# A nanobody interface on Vibrio TusB

The nanobody covers a patch of the Vibrio protein TusB where a helix runs into an exposed loop and then a short strand. All structures and binding outcomes here are computational predictions, and none has been measured.

Target: MLHIVQTAQALSEVSDAYQEGDQVLLVEDSVYVSHAQHPMFTILKPMDVSVLKEDALARGIFNRVSPSLCVVDFAGFVELTATHPTSLTWN

Starting nanobody: QVQLVESGGGLVQAGGSLRLSCAASGFTISTYYMYWYRQAPGKEREWVAAINPDGDGAEYADSVKGRFTISRDNAKNTVYLQMNSLKPEDTAVYYCYVHVGRGYWGQGTQVTVSA

The two are predicted to dock like this:
Amino acid sequence: MLHIVQTAQALSEVSDAYQEGDQVLLVEDSVYVSHAQHPMFTILKPMDVSVLKEDALARGIFNRVSPSLCVVDFAGFVELTATHPTSLTWN
Amino acid sequence: QVQLVESGGGLVQAGGSLRLSCAASGFTISTYYMYWYRQAPGKEREWVAAINPDGDGAEYADSVKGRFTISRDNAKNTVYLQMNSLKPEDTAVYYCYVHVGRGYWGQGTQVTVSA
């Protein structure tokens, strides 16, 4: 399952629903969590997490995304939705 | 066309060092996160290291921390992996990876560490 996460506050519920084989994509304001010093960063560690490049660029934080996370662009976002039969958007 | 070509692999004794290079073409690495992975015989491919676009932030798998250093030279369009204090468990094919619209892998370079 693909979890499309729009806000940091949704991440606790995403973590509870997450299962092995799922992927998480941080979009919109949730991309701030990708900075290693963000208070919620550690919630990401057990999950397969990607960050949308365009949203990190728009917020001026792209170079500060933790290198431990995968970065995808819009075409990669489309590819993630094509490879997962179901997706959920969290806000 | 996006291409990644790894080089610098070889046979080395335990405790030795190697420096891998990943030469990129078909895109400019300067605005991309760059990654090293490896695959040992009979095992799944595993992440080793990654570096941010400016080259001032890097992360490593726990198994290589303190021994491996990722670096980049954006002017040469090349990423490096300095591997020190090599162990037999580091024996693998090493792959460079980048996401530009989709994932691209190099063909890999073999590293063999003898006891």
């Amino acid at each position: 399952m693909l979890h499309i996460v729009q806000t940091a506050q949704a991440l606790s519920e995403v973590s509870d629903a997450y299962q092995e084989g799922d992927q998480v994509l941080l979009v919109e304001d949730s991309v701030y969590v990708s900075h290693a010093q963000h208070p919620m960063f550690t919630i990401l560690k057990p999950m397969d997490v990607s960050v949308l490049k365009e949203d990190a660029l728009a917020r001026g934080i792209f170079n500060r995304v933790s290198p431990s996370l995968c970065v995808v662009d819009f075409a990669g976002f489309v590819e993630l939705t094509a490879t997962h039969p179901t997706s959920l958007t969290w806000n | 066309q996006v291409q990644l070509v790894e080089s610098g692999g070889g046979l080395v004794q335990a405790g030795g060092s190697l420096r891998l290079s990943c030469a990129a073409s078909g895109f400019t690495i300067s605005t991309y996160y760059m990654y090293w992975y490896r695959q040992a015989p009979g095992k799944e491919r595993e992440w080793v290291a990654a570096i941010n676009p400016d080259g001032d932030g890097a992360e490593y798998a726990d198994s290589v921390k303190g021994r491996f250093t990722i670096s980049r030279d954006n002017a040469k369009n090349t990423v490096y992996l300095q591997m020190n204090s090599l162990k037999p468990e580091d024996t693998a094919v090493y792959y460079c990876y980048v996401h530009v619209g989709r994932g691209y892998w190099g063909q890999g370079t073999q590293v063999t560490v003898s006891a």

Numbering is sequential along each chain rather than by an antibody scheme. Each variant carries one swap in the binder and is compared with the reference, the best design so far.

## CDR1 and CDR2 along the helices and loop

Tyr33Ile replaces a CDR1 tyrosine that packs against target Phe62, Val65, Pro67 and Val71 and hydrogen-bonds to the backbone of Phe62, Asn63 and Val65. Following this swap, the complex is predicted to be far less stable. No reliable pose emerges, probably because a short, branched side chain cannot fill the ring's space.

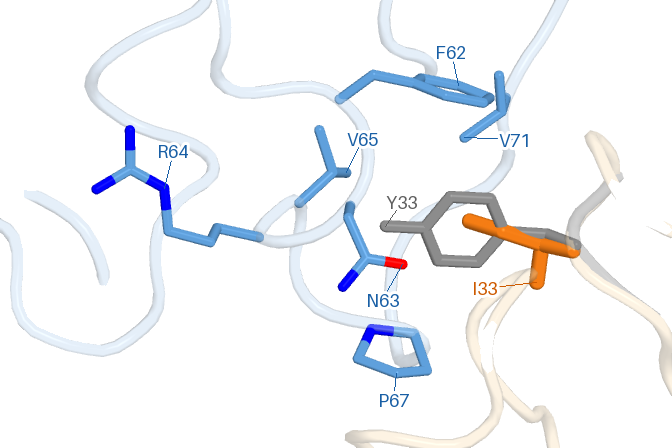
Tyr33Ile overlaid on the reference pose near Phe62, Val65, Pro67 and Val71, with the old side chain gray, the new one orange and target residues blue. Only one of the repeated predictions is pictured each time, with dashes for its possible hydrogen bonds; only those that persist from model to model count as bonds in the text.

Thr31Ser removes a methyl group from a CDR1 residue whose backbone hydrogen-bonds to target Lys53. The computed call is that binding is up, and this variant becomes the reference. Serine keeps the same bond, so the contacts do not explain the gain.

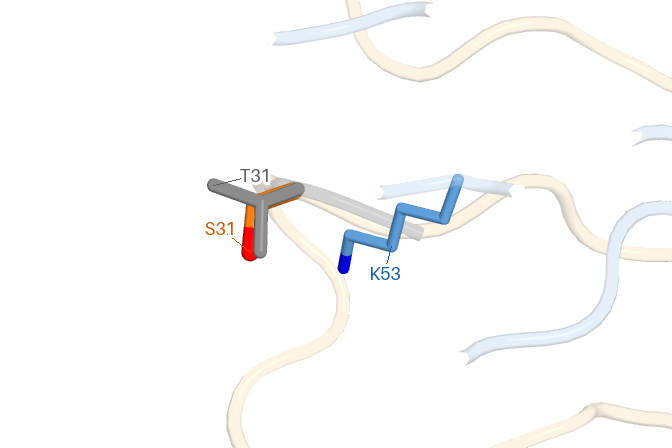
Thr31Ser beside target Lys53.

Asp54Asn neutralizes a CDR2 residue that packs against target Asn63 and hydrogen-bonds to it through both backbone and side chain. With this swap, the binder likely ranks alongside the reference, which is kept. The packing and backbone bond remain, suggesting that the lost side-chain bond adds little.

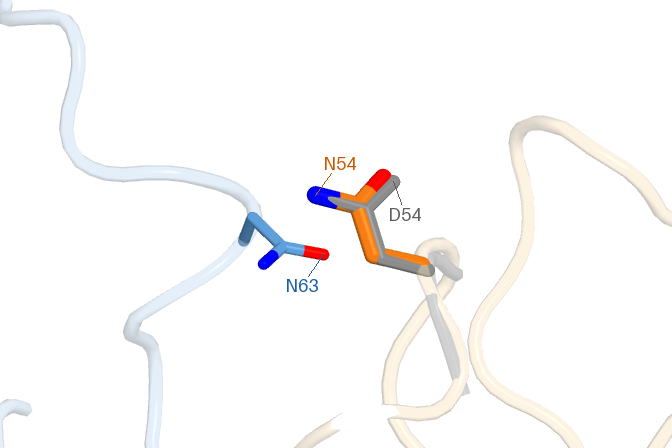
Asp54Asn beside target Asn63.

Tyr33Phe removes the hydroxyl that bonds to the target backbone at Phe62, Asn63 and Val65. Predicted affinity is flat, and tyrosine stays. Phenylalanine loses those bonds but still packs against Phe62, Val65, Pro67 and Val71, so the ring appears to matter more than its hydroxyl.

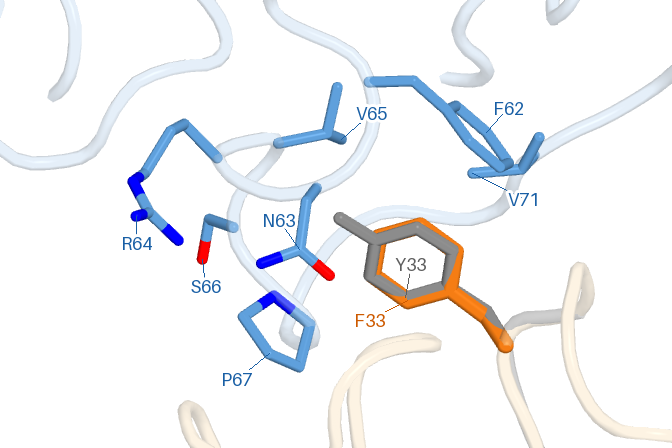
Tyr33Phe among target Phe62, Val65, Pro67 and Val71.

Tyr32Leu changes a CDR1 residue that only grazes target Lys53. Per the model, the swap probably impairs recognition severely, and it is dropped. No dependable pose is found. So slight a contact cannot explain this, though the tyrosine may support the loop that presents Tyr33.

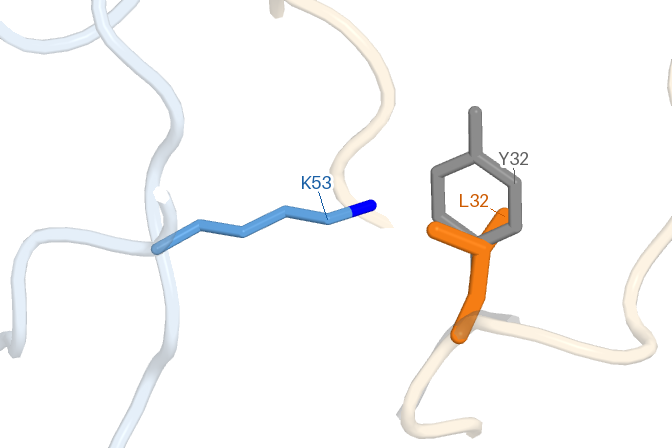
Tyr32Leu overlaid on the reference pose near target Lys53.

Asp56Gly removes a CDR2 side chain that, in the reference, just brushes target Asn63. The modelled complex is less stable after this swap, so aspartate stays. Glycine makes no lasting contact, and binder Tyr33, Pro53 and Asp54 each lose an interaction with Asn63. Added flexibility may loosen the loop.

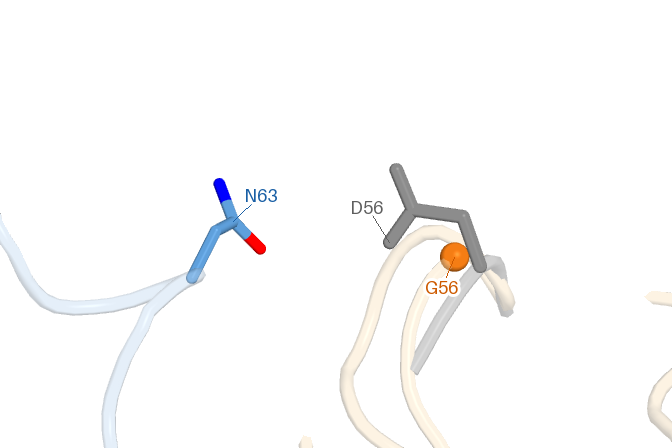
Asp56Gly near target Asn63.

Glu59Lys reverses the charge of a CDR2 residue lying against Pro67 and Ser68 in the target's loop. The prediction is that binding is sharply down, and glutamate is retained. The variant has no settled pose. Glutamate makes no salt bridge to the target, so it is unclear whether charge or shape is responsible.

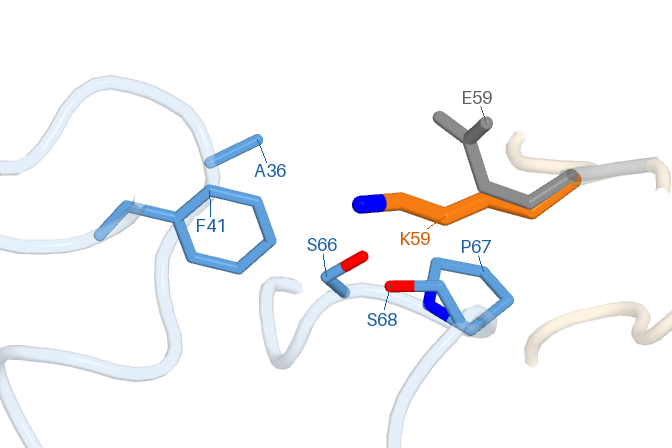
Glu59Lys overlaid on the reference pose near target Ser66, Pro67 and Ser68.

Tyr33Lys puts a flexible, positive side chain where the ring meets target Phe62, Val65, Pro67 and Val71. This binder likely ranks far below the reference and is set aside. The model cannot place it with confidence. Lysine lacks a flat packing face, and its charge is probably costly among these nonpolar residues.

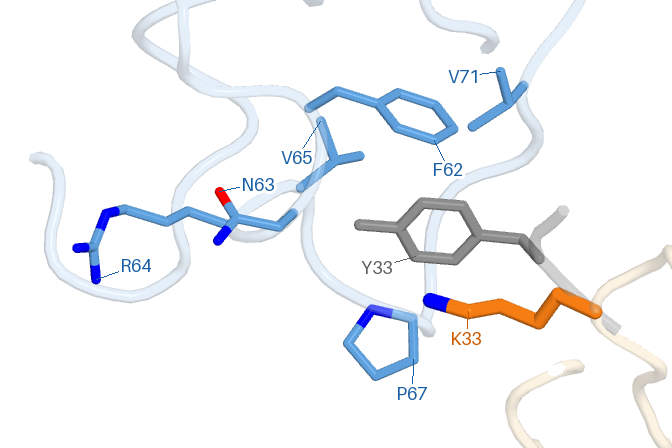
Tyr33Lys among target Phe62, Val65, Pro67 and Val71.

## CDR2 at the helix end and CDR3 at the strand

Ile51Met alters a CDR2 residue in marginal contact with target Pro67. Predicted affinity is up, and the variant becomes the reference, now carrying Ser31 and Met51. Methionine's contact is equally marginal, so any benefit may arise within the nanobody, perhaps in how CDR2 is supported.

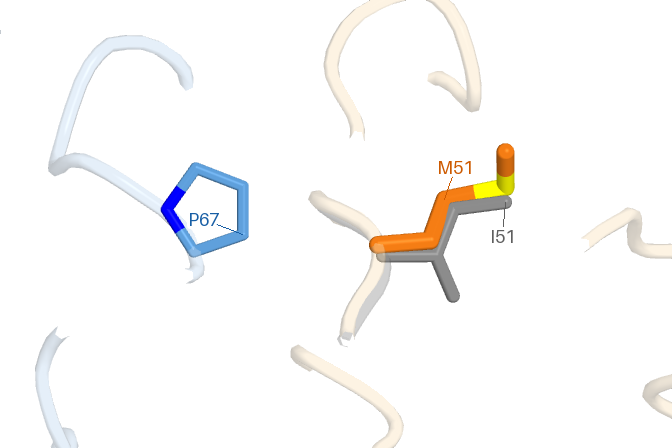
Ile51Met near target Pro67.

Asn52Phe replaces a small polar CDR2 residue that packs against target Asn63 and hydrogen-bonds to its backbone. According to the model, recognition is probably much impaired, and asparagine stays. No credible pose results. Phenylalanine cannot supply the side-chain bond and may be too bulky for the site.

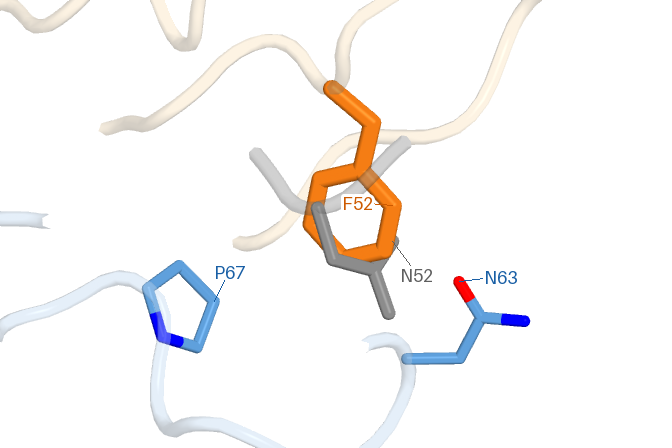
Asn52Phe near target Asn63 and Pro67.

Gly101Leu adds a side chain to a CDR3 residue whose backbone hydrogen-bonds to target Asp73. The resulting complex is predicted to be about equally stable, so the reference is unchanged. Leucine keeps the bond and packs against Ala75. There seems to be room here, but little reward for filling it.

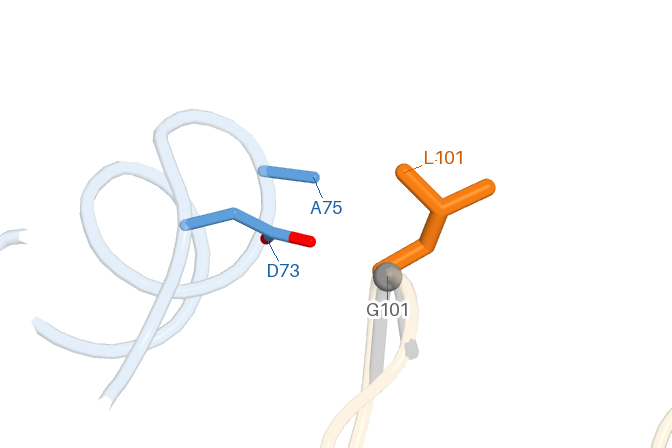
Gly101Leu beside target Asp73 and Ala75.

Asp54Ala shortens the CDR2 side chain that packs against and hydrogen-bonds to target Asn63. The computed call is that binding is flat, and aspartate is kept. Only the bond from the binder's backbone survives, which again suggests that this side chain is dispensable.

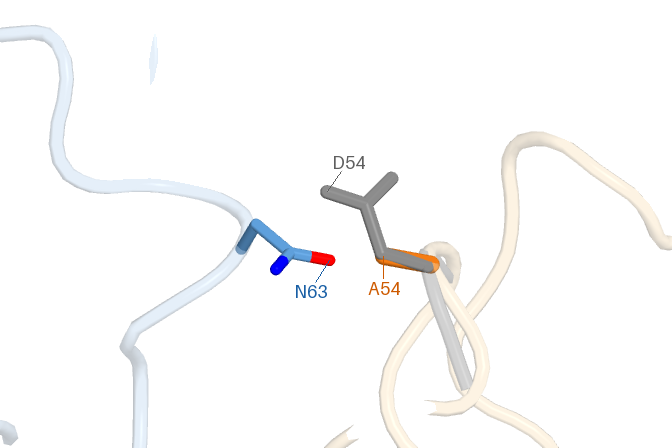
Asp54Ala beside target Asn63.

His99Phe changes a CDR3 residue that packs against target Val72 and Asp73 and hydrogen-bonds to both the backbone and side chain of Asp73. With phenylalanine, the binder likely ranks far below the reference and is discarded. Its pose is uncertain. A ring alone seems insufficient here, probably because Asp73 needs the polar partner that histidine's nitrogens provide.

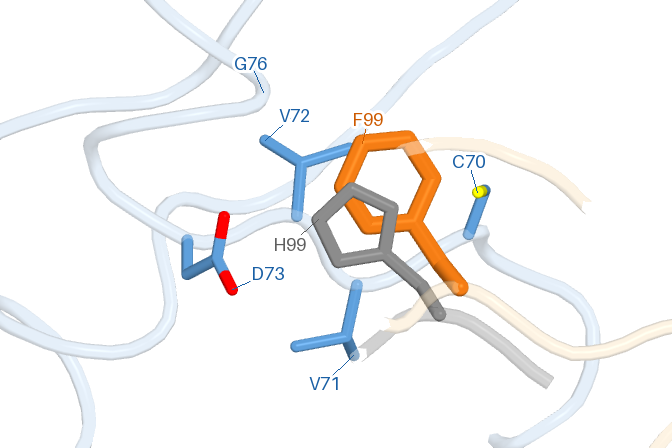
His99Phe beside target Val72 and Asp73.

Pro53His replaces a rigid CDR2 residue resting against target Phe62 and Asn63. Predicted affinity falls steeply, so proline stays. Histidine touches the same residues, but binder Tyr33 and Asp54 lose their hydrogen bonds to Asn63, and Asp54 also loses its packing there. The larger residue probably distorts the turn or displaces its neighbors.

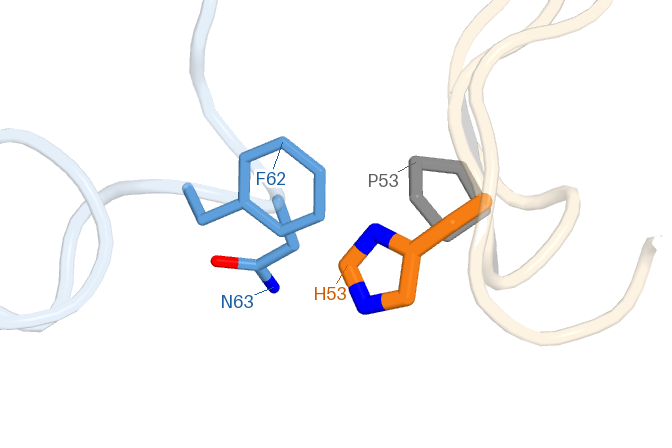
Pro53His against target Phe62 and Asn63.

## Around target Asn63, Arg64 and Pro67

Gly57Leu adds a hydrophobic side chain at a CDR2 position that scarcely reaches target Pro67. Per the model, the swap probably enhances recognition, and the variant becomes the reference. Leucine packs against Arg64 and Pro67. Elsewhere, binder Gly101 gains a backbone-to-backbone hydrogen bond with target Gly76, while binder Asp54 loses its side-chain bond to Asn63. Covering the proline and the nonpolar stem of the arginine plausibly accounts for the gain.

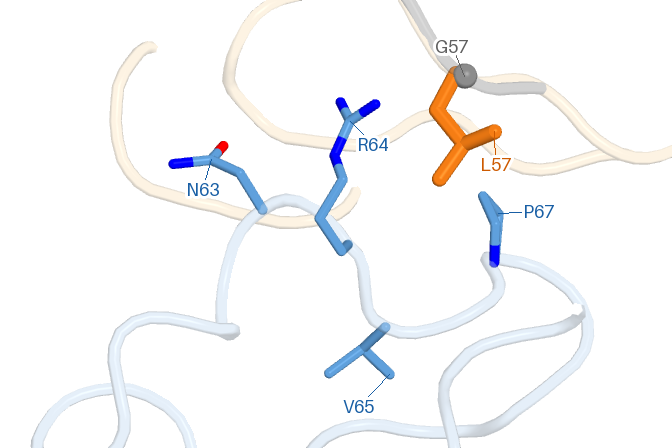
Gly57Leu near target Arg64 and Pro67.

Tyr33Glu places a negative charge where the ring packs against target Phe62, Val65, Pro67 and Val71. Following the swap, the complex is expected to be far less stable, and tyrosine is retained. No convincing pose is obtained. As with isoleucine and lysine, loss of the aromatic ring is the likely cause, here compounded by a carboxylate facing backbone carbonyls.

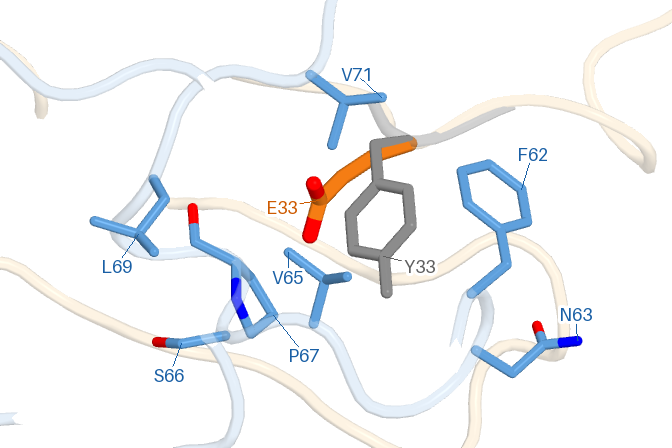
Tyr33Glu overlaid on the reference pose near target Phe62, Val65, Pro67 and Val71.

Asp54Asn is tested again now that the aspartate holds target Asn63 only through a backbone hydrogen bond. The modelled call is that binding is flat, and the reference stands. Asparagine trades that bond for packing against Asn63, and the bond between binder Gly101 and target Gly76 disappears. Neither bond appears essential.

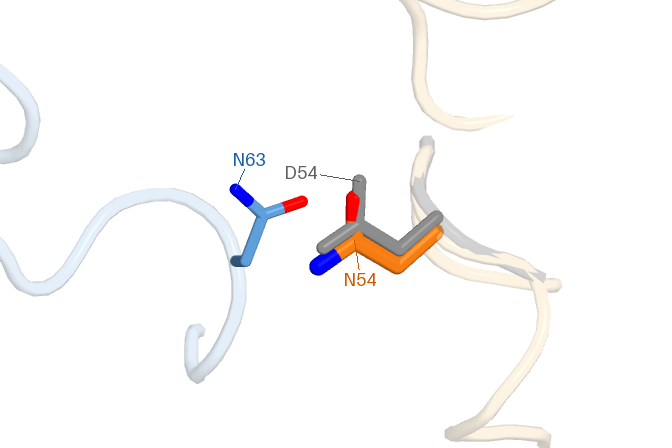
Asp54Asn in the Leu57 background, beside target Asn63.

## The whole interface

The best design carries Thr31Ser, Ile51Met and Gly57Leu. It has a confidently modelled interface and is predicted to bind far better than the starting nanobody.

Final nanobody: QVQLVESGGGLVQAGGSLRLSCAASGFTISSYYMYWYRQAPGKEREWVAAMNPDGDLAEYADSVKGRFTISRDNAKNTVYLQMNSLKPEDTAVYYCYVHVGRGYWGQGTQVTVSA

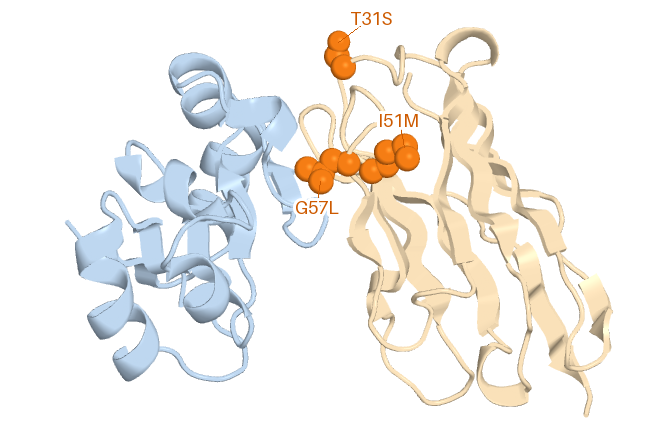
The final complex, with the target pale blue, the binder pale orange and the side chains that differ from the start as orange spheres.

The predictions favor an aromatic ring at binder position 33, either tyrosine or phenylalanine, against target Phe62, Val65, Pro67 and Val71. They also favor polar partners nearby: Asn52 for the backbone of target Asn63, and His99 for Asp73. Leucine at 57 extends the packing over target Arg64 and Pro67, and binder Asp56 forms a salt bridge with Arg64 in the final model. Binder Tyr35, bonded to the backbone of target Leu69 and Val71, and Trp47 and Ala50, against the target's loop, also contribute contacts but remain untested.

Ser31 and Met51 are preferred for reasons the contacts do not reveal, and Tyr32, Pro53, Asp56 and Glu59 are best kept. Position 54 tolerates asparagine or alanine, and 101 tolerates leucine. The predictions argue against nonaromatic residues at 33, phenylalanine at 52 or 99, leucine at 32, histidine at 53, glycine at 56 and lysine at 59.